# Side-chain replacements in a minibinder against a fungal CoA-binding domain

The starting design was an 87-residue minibinder, modelled with three helices and a connecting loop lying against its target, a fungal CoA-binding domain-containing protein.

Target sequence: MNPSLFFANKTCYGVVGASADRSKFGNKVLRWYLDRSLNAVPVNPKAPSIENIACVSSIADLKEPSKTAISIITPPSVTLQVLKQAHAMGIKDLWLQPGCESSEVNELVQQWTNAGAGMNVIFGGPCILVIGDAALMESSKL

Starting binder sequence: SARRRALERRYLRLEREANELFQQGSREAAEKRKRGWREAGEREEDVSDEEHIEAFEATDDATDPEFDRAFQSLLRDRAAVAALLAQ

Predicted structure:
Amino acid sequence: MNPSLFFANKTCYGVVGASADRSKFGNKVLRWYLDRSLNAVPVNPKAPSIENIACVSSIADLKEPSKTAISIITPPSVTLQVLKQAHAMGIKDLWLQPGCESSEVNELVQQWTNAGAGMNVIFGGPCILVIGDAALMESSKL
Amino acid sequence: SARRRALERRYLRLEREANELFQQGSREAAEKRKRGWREAGEREEDVSDEEHIEAFEATDDATDPEFDRAFQSLLRDRAAVAALLAQ
Repeated sequence: MNPSLFFANKTCYGVVGASADRSKFGNKVLRWYLDRSLNAVPVNPKAPSIENIACVSSIADLKEPSKTAISIITPPSVTLQVLKQAHAMGIKDLWLQPGCESSEVNELVQQWTNAGAGMNVIFGGPCILVIGDAALMESSKL
Repeated sequence: SARRRALERRYLRLEREANELFQQGSREAAEKRKRGWREAGEREEDVSDEEHIEAFEATDDATDPEFDRAFQSLLRDRAAVAALLAQ
């Protein structure tokens, strides 16, 4: 996994599990992107907009998959579905916030690594709210 | 310089502590959800996606204001160290 690569050459960031409630981490992650003038799109099937940005209902509605990265703040069973969908549509840069993983998620990521599938999955503990600024700064050197 | 190296060590310690605090909070929230299903006699794998999402958000919201204060304090302290390192 490579946090600086997550930001390289990206035109869009999907925030899967975005929340309109500012106390929740799904909102804090969205605002992390917005505060840095990054093009973030909240992915939420139930809300029409979050932080005055129109939501899309699934990652299938994100454009240019090869230039899109996604942050994932979802329960593990939903995380697994999102990972499979991202792989199928060519989104290769994924940041799983702590609490979003399961043994099934970890097994899938291991299978991709063993197969050389070209996926960049940040998982196993890193929080974008903590290390994201350093990773973003490093990405400008690529 | 000794001062710059001390600031760098403090920055890395604060970063590590913030990540560890977040991870611990996430583990506790997950255990709370599992306990709730167990007490209700439900198997986790039989819970719908909608119910998983609701429980995930409820335990985020039920995550202690004490946690949020501690987490934000660590991020503030690290930002202050970063500002000193940038001078």

The binder's first helix ran across target Pro98 and the stretch from Gly125 to Ile131, while the third helix closed on target Val130 with Phe71, Leu75 and Arg78. The second helix covered the target's Ile73 to Pro75 loop and nearby Val78. Target Phe25 lay among binder Phe22, Asp60 and Phe67, and salt bridges joined binder Glu50 and Asp68 to target Lys46 and Lys28, respectively.

All structures here were predicted, and each effect reflects a computed assessment of the interface rather than a measurement. Each candidate was made from, and compared with, the best design up to that point, called the parent sequence.

## Arg78 to Met

In the binder's third helix, Arg78 rested against target Val130 and hydrogen-bonded to its backbone. Replacing it with methionine was computed to be favorable, and this candidate became the parent sequence. Met78 kept the contact without the hydrogen bond, suggesting that a flexible, uncharged side chain suited this hydrophobic spot better.

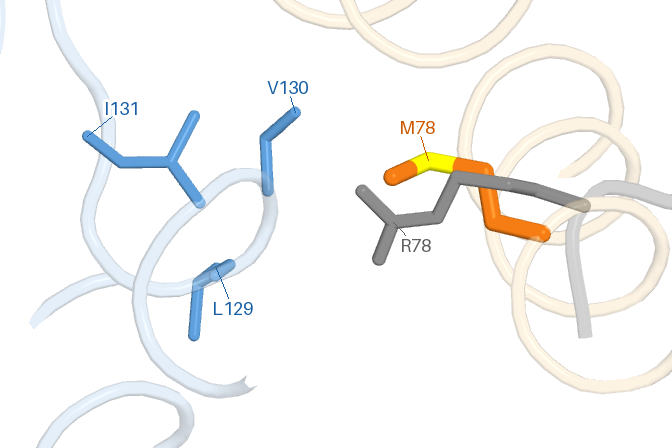
Binder Arg78 (gray) to Met (orange), with target Leu129, Val130 and Ile131 in blue. Throughout, dashed lines are the polar contacts of just the one model drawn; a bond that most other predictions lack is treated as absent in the text.

## Arg33 to Thr and Ala62 to Thr

Arg33, in the binder's first helix, only grazed target Gly99, whereas Ala62 in the binder's loop nestled against target Lys24, Phe25 and Lys28. Changing both to threonine gave a large predicted loss.

Thr33 had no stable partner. Thr62 hydrogen-bonded to the target backbone at Ser23 and Phe25, but binder Phe67 left target Phe25 and binder Ser26 lost its hydrogen bond to target Pro98. A branched side chain may have crowded the loop, although either replacement could have been responsible.

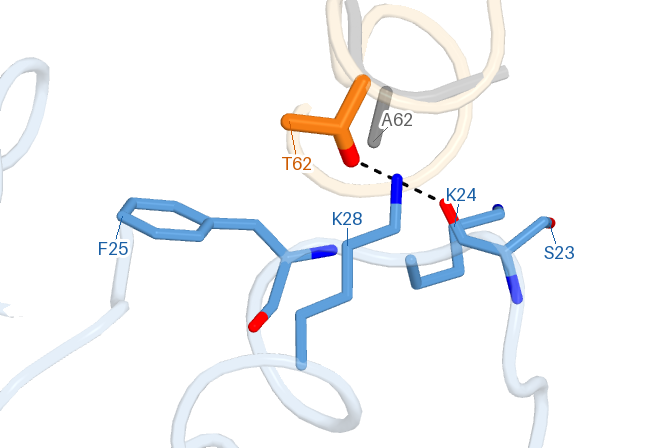
Binder Ala62 to Thr, beside target Ser23, Lys24, Phe25 and Lys28.

## His52 to Leu

His52, in the binder's second helix, lay against target Pro75. With leucine there, the prediction was essentially unchanged, and the parent sequence was retained. Leu52 touched the same proline, and binder Phe56 picked up target Gly99. The polar groups of the histidine ring were apparently dispensable.

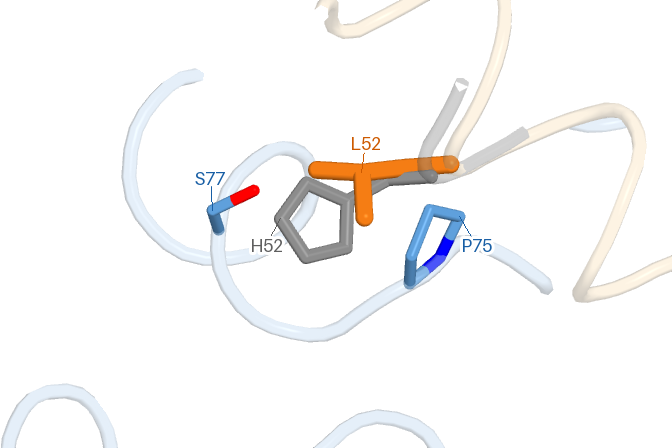
Binder His52 to Leu, with target Pro75 and Ser77.

## Glu15 to Lys

From the first helix, binder Glu15 leaned on target Val130 and Ile131. Reversing its charge with lysine was computed to be strongly unfavorable. Lys15 reached only Ile131. Poorer coverage of the valine or altered electrostatics may have contributed, but so small a contact change hardly explained the size of the effect.

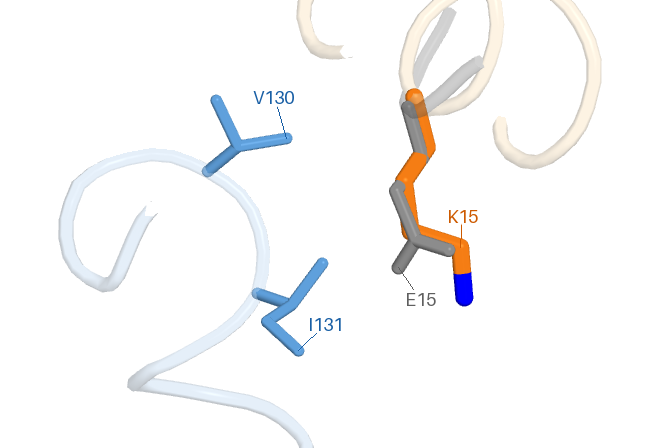
Binder Glu15 to Lys, near target Val130 and Ile131.

## His52 to Leu and Glu57 to Ser

This candidate changed two residues of the binder's second helix: His52, on target Pro75, and Glu57, which in the parent sequence just brushed target Ser19 and Lys24. The predicted loss was large.

Leu52 now only skimmed target Pro75 and Ser77, and the backbone of Ser57 hydrogen-bonded to target Lys24. Binder Ile53 slipped off the proline, while binder Asp60 lost its contact with the lysine and its hydrogen bond to target Phe25. Since Leu52 alone had been neutral, the likely cause was the serine, by itself or in combination.

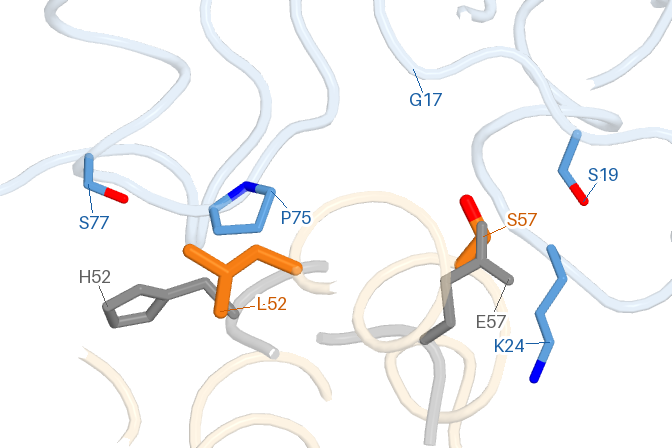
Binder His52 to Leu and Glu57 to Ser, with target Gly17, Ser19, Lys24, Pro75 and Ser77.

## Ile53 to Leu

Binder Ile53 bridged target Pro75 and Val78 from the second helix. Its isomer leucine brought no appreciable predicted gain or loss and was not carried forward. Both contacts survived, and binder Glu57 settled against target Lys24, so this patch seemed to accept either branching pattern.

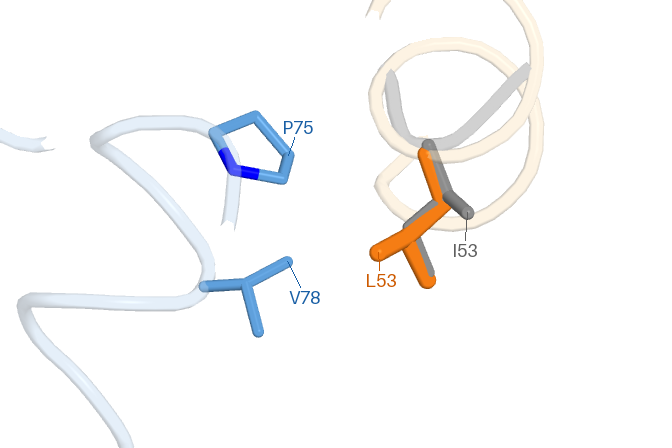
Binder Ile53 to Leu, alongside target Pro75 and Val78.

## Phe71 to Leu

The ring of Phe71, in the binder's third helix, covered target Leu129 and Val130. Leucine in its place was computed to be unfavorable. It made only glancing contact with target Phe25 and Val130, and the first helix loosened too, with binder Asn19 losing its hydrogen bond to target Cys127. The larger ring probably filled a space that helped seat both helices.

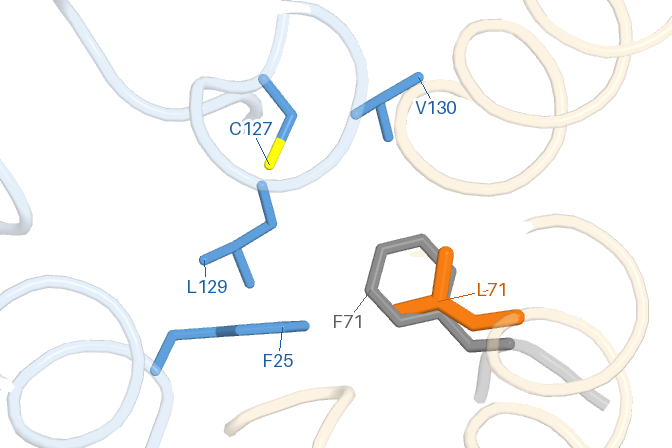
Binder Phe71 to Leu, among target Phe25, Cys127, Leu129 and Val130.

## Phe22 to Ser and Arg33 to Lys

Both replacements fell in the binder's first helix, where Phe22 sat among target Phe25, Pro98 and Cys127, and Arg33 lightly met target Gly99. Together they produced a large predicted loss.

Ser22 scarcely reached target Phe25 and Pro98, Lys33 found no lasting contact, and binder His52 came away from target Pro75. A small hydroxyl side chain would be a poor match for such nonpolar surroundings, but its share of the loss could not be separated from that of the lysine.

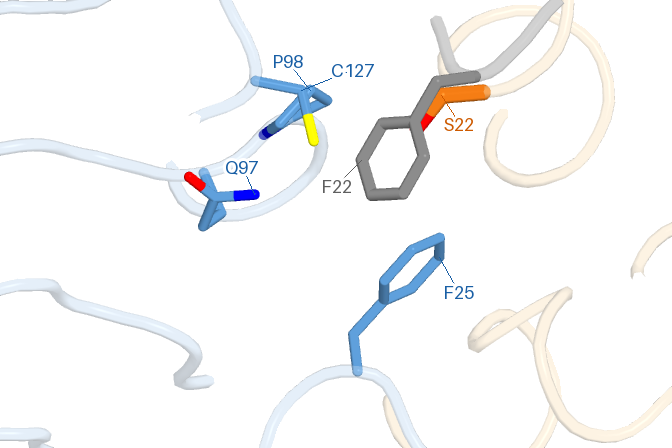
Binder Phe22 to Ser, with target Phe25, Gln97, Pro98 and Cys127.

## Glu57 to Asp

Binder Glu57, at the fringe of target Ser19 and Lys24, was shortened by one methylene to aspartate. The replacement was computed to be highly unfavorable. Asp57 lay against target Lys24, but in the binder's loop Ala62 lost target Lys28 and Thr63 lost target Lys24. Negative charge alone was evidently insufficient. Taken with the serine candidate, this suggested that glutamate's length helped keep the neighboring loop in position.

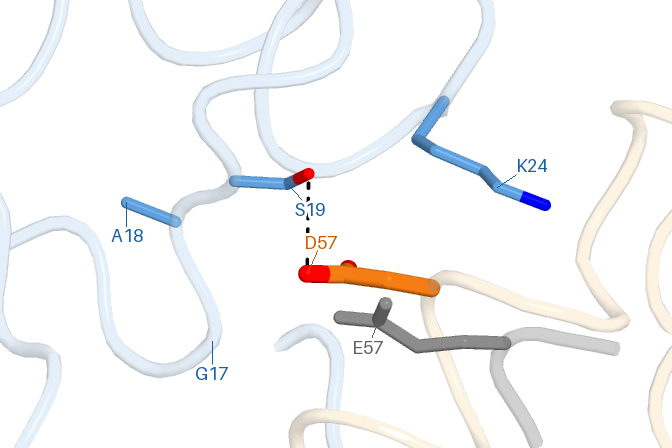
Binder Glu57 to Asp, near target Gly17, Ala18, Ser19 and Lys24.

## Asp49 to Glu and Asp60 to Ile

Binder Asp49 touched target Val78 from the second helix. In the loop, binder Asp60 contacted target Lys24 and Phe25 and hydrogen-bonded to the latter's backbone. Replacing the pair led to a predicted loss.

Glu49 kept its contact and made a hydrogen bond to target Gln81. Ile60 touched only target Phe25, and binder Ala62 and Thr63 also shed contacts. An isoleucine side chain cannot accept a hydrogen bond, which may have freed the loop, though neither replacement was examined alone.

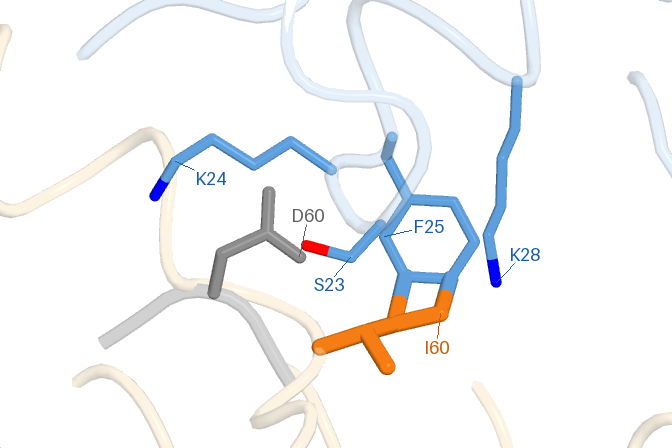
Binder Asp60 to Ile, beside target Ser23, Lys24, Phe25 and Lys28.

## Ser26 to Phe

Ser26, in the binder's first helix, touched target Pro98 and hydrogen-bonded to its backbone. A large predicted loss followed its replacement with phenylalanine. The ring spread over target Phe25, Pro98 and Gly99, and the hydrogen bond disappeared. Wider contact did not mean a better fit, perhaps because the ring was too bulky so close to the target's loop.

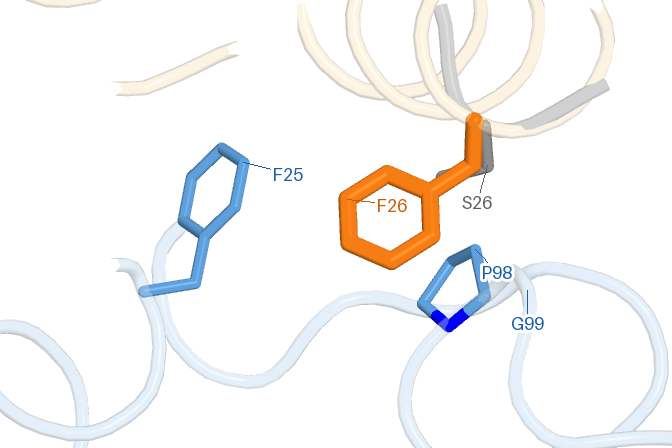
Binder Ser26 to Phe, with target Phe25, Pro98 and Gly99.

## Ser26 to Val

The same binder serine, hydrogen-bonded to target Pro98, was next changed to valine. This was computed to be about neutral, and serine stayed. Val26 retained the proline contact without the bond, while binder Glu15, Asn19 and Gln23 each gave up an interaction. That tolerance pointed to size, more than the missing hydrogen bond, as the trouble with phenylalanine.

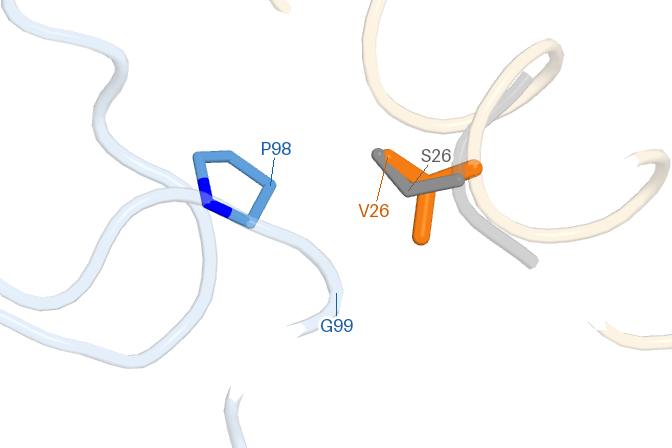
Binder Ser26 to Val, next to target Pro98 and Gly99.

## His52 to Phe

Here binder His52, the neighbor of target Pro75, became phenylalanine. The candidate was computed to be strongly unfavorable. The binder shifted on the target: Phe52 met target Val78, Ile53 moved from target Pro75 and Val78 to Pro45 and Lys46, and Phe56 lost target Ile73. Because leucine had been tolerated, the larger rigid ring was a likelier cause than hydrophobicity.

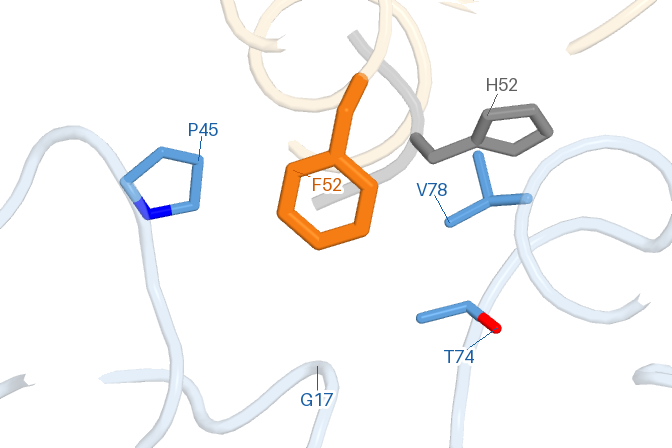
Binder His52 to Phe, with the old binder laid onto the new pose and target Gly17, Pro45, Thr74 and Val78 drawn.

## Arg33 to Glu

Binder Arg33, with its marginal contact to target Gly99, was replaced on its own by glutamate. The result was a large predicted loss. Glu33 had no persistent target partner, and binder Thr63 left target Ser23, neither of which really accounted for the outcome. Longer-range electrostatics or the binder's own fold may have been involved, and removing this arginine could also have mattered in the earlier pairs containing Thr33 and Lys33.

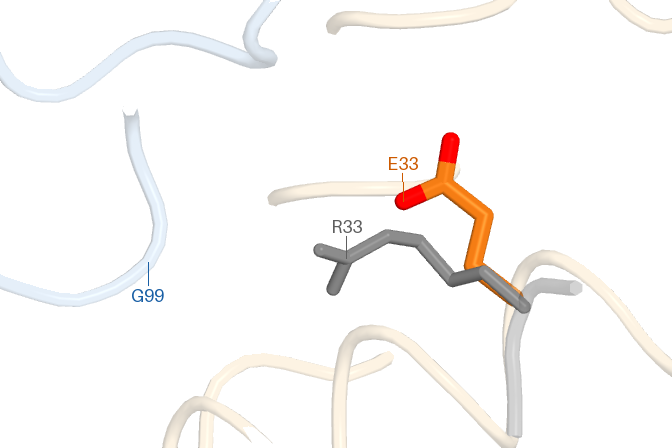
Binder Arg33 to Glu, with target Gly99.

## Phe22 to Val

Binder Phe22, lodged among target Phe25, Pro98 and Cys127, was reduced to valine. This gave a predicted gain, and Val22 joined Met78 in the parent sequence. The valine still touched target Pro98 and Cys127, although the contact with target Phe25 and the hydrogen bond from binder Ser26 lapsed. The contacts offered no clear explanation; possibly a compact side chain fitted more easily while preserving the nonpolar character that serine lacked.

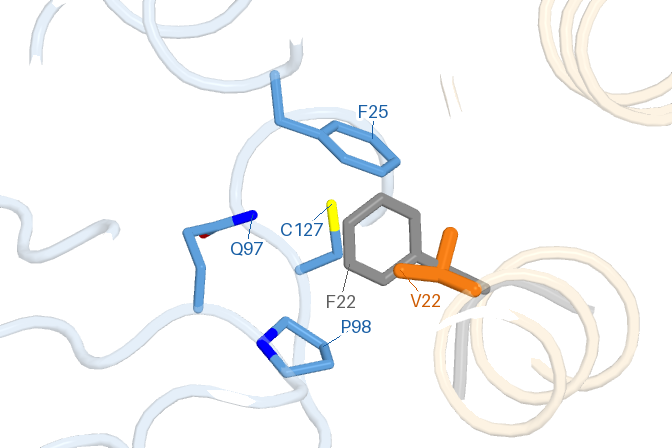
Binder Phe22 to Val, among target Phe25, Gln97, Pro98 and Cys127.

## Asn19 to Leu and Asp61 to Pro

In the first helix, binder Asn19 touched target Val130 and hydrogen-bonded to the backbone of target Cys127. Asp61, in the binder's loop, had no regular target contact. The double replacement was computed to be favorable, and both changes were kept.

Leu19 spanned target Pro126, Cys127, Val130 and Ile131, and Pro61 met target Phe25. Binder Ser26 recovered its hydrogen bond, while binder Glu15 left target Val130. Leucine plausibly covered the hydrophobic patch better, and proline may have stiffened the loop, but the gain could only be assigned to the pair.

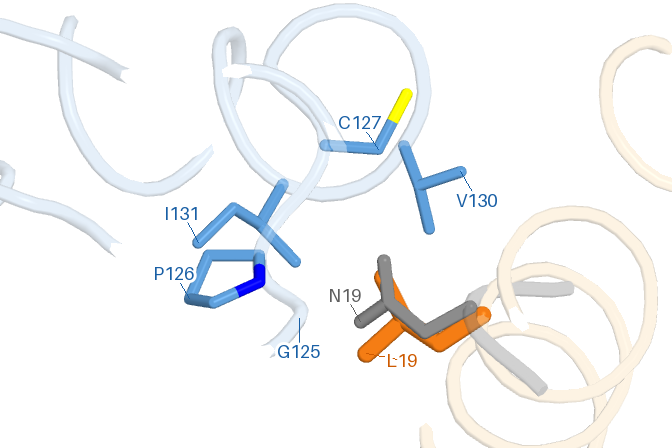
Binder Asn19 to Leu, with target Gly125, Pro126, Cys127, Val130 and Ile131.

## The design with Leu19, Val22, Pro61 and Met78

The best candidate overall combined Asn19 to Leu, Phe22 to Val, Asp61 to Pro and Arg78 to Met. It showed a large predicted gain over the start, and its interface was modelled with confidence.

Final binder sequence: SARRRALERRYLRLEREALELVQQGSREAAEKRKRGWREAGEREEDVSDEEHIEAFEATDPATDPEFDRAFQSLLRDMAAVAALLAQ

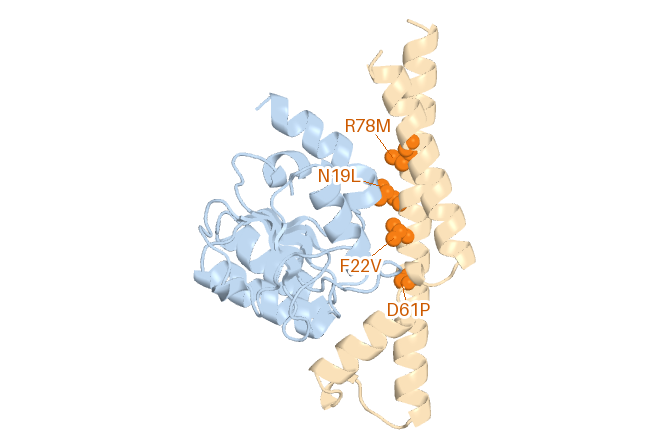
The whole final complex, with the target pale blue, the binder pale orange and the side chains that differ from the start as orange spheres.

## What this target wants from a binder

The predictions favored nonpolar coverage of the target surface around Val130, supplied by binder Phe71, Leu75 and Met78, along with Leu19, which arrived together with Pro61. Facing target Pro98, they favored compact side chains: valine at binder position 22, and serine or valine at 26. Over target Pro75 and Val78, histidine or leucine served at binder position 52 and isoleucine or leucine at 53, next to the unchanged Phe56.

Along target Ser23 to Lys28, the favored arrangement was a closely fitted binder loop of Asp60, Pro61, Ala62 and Thr63. In the final model it was flanked by salt bridges from binder Glu57 to target Lys24 and from binder Asp68 to target Lys28. Loss of this loop's contacts repeatedly accompanied unfavorable candidates.

On the binder, the predictions argued against phenylalanine at 26 or 52, shortening Glu57, trimming Phe71 to leucine, and reversing the charge of Glu15 or Arg33, even though the arginine hardly met the target. Overall, they favored side chains of suitable size and polarity over those that merely added contacts or hydrogen bonds.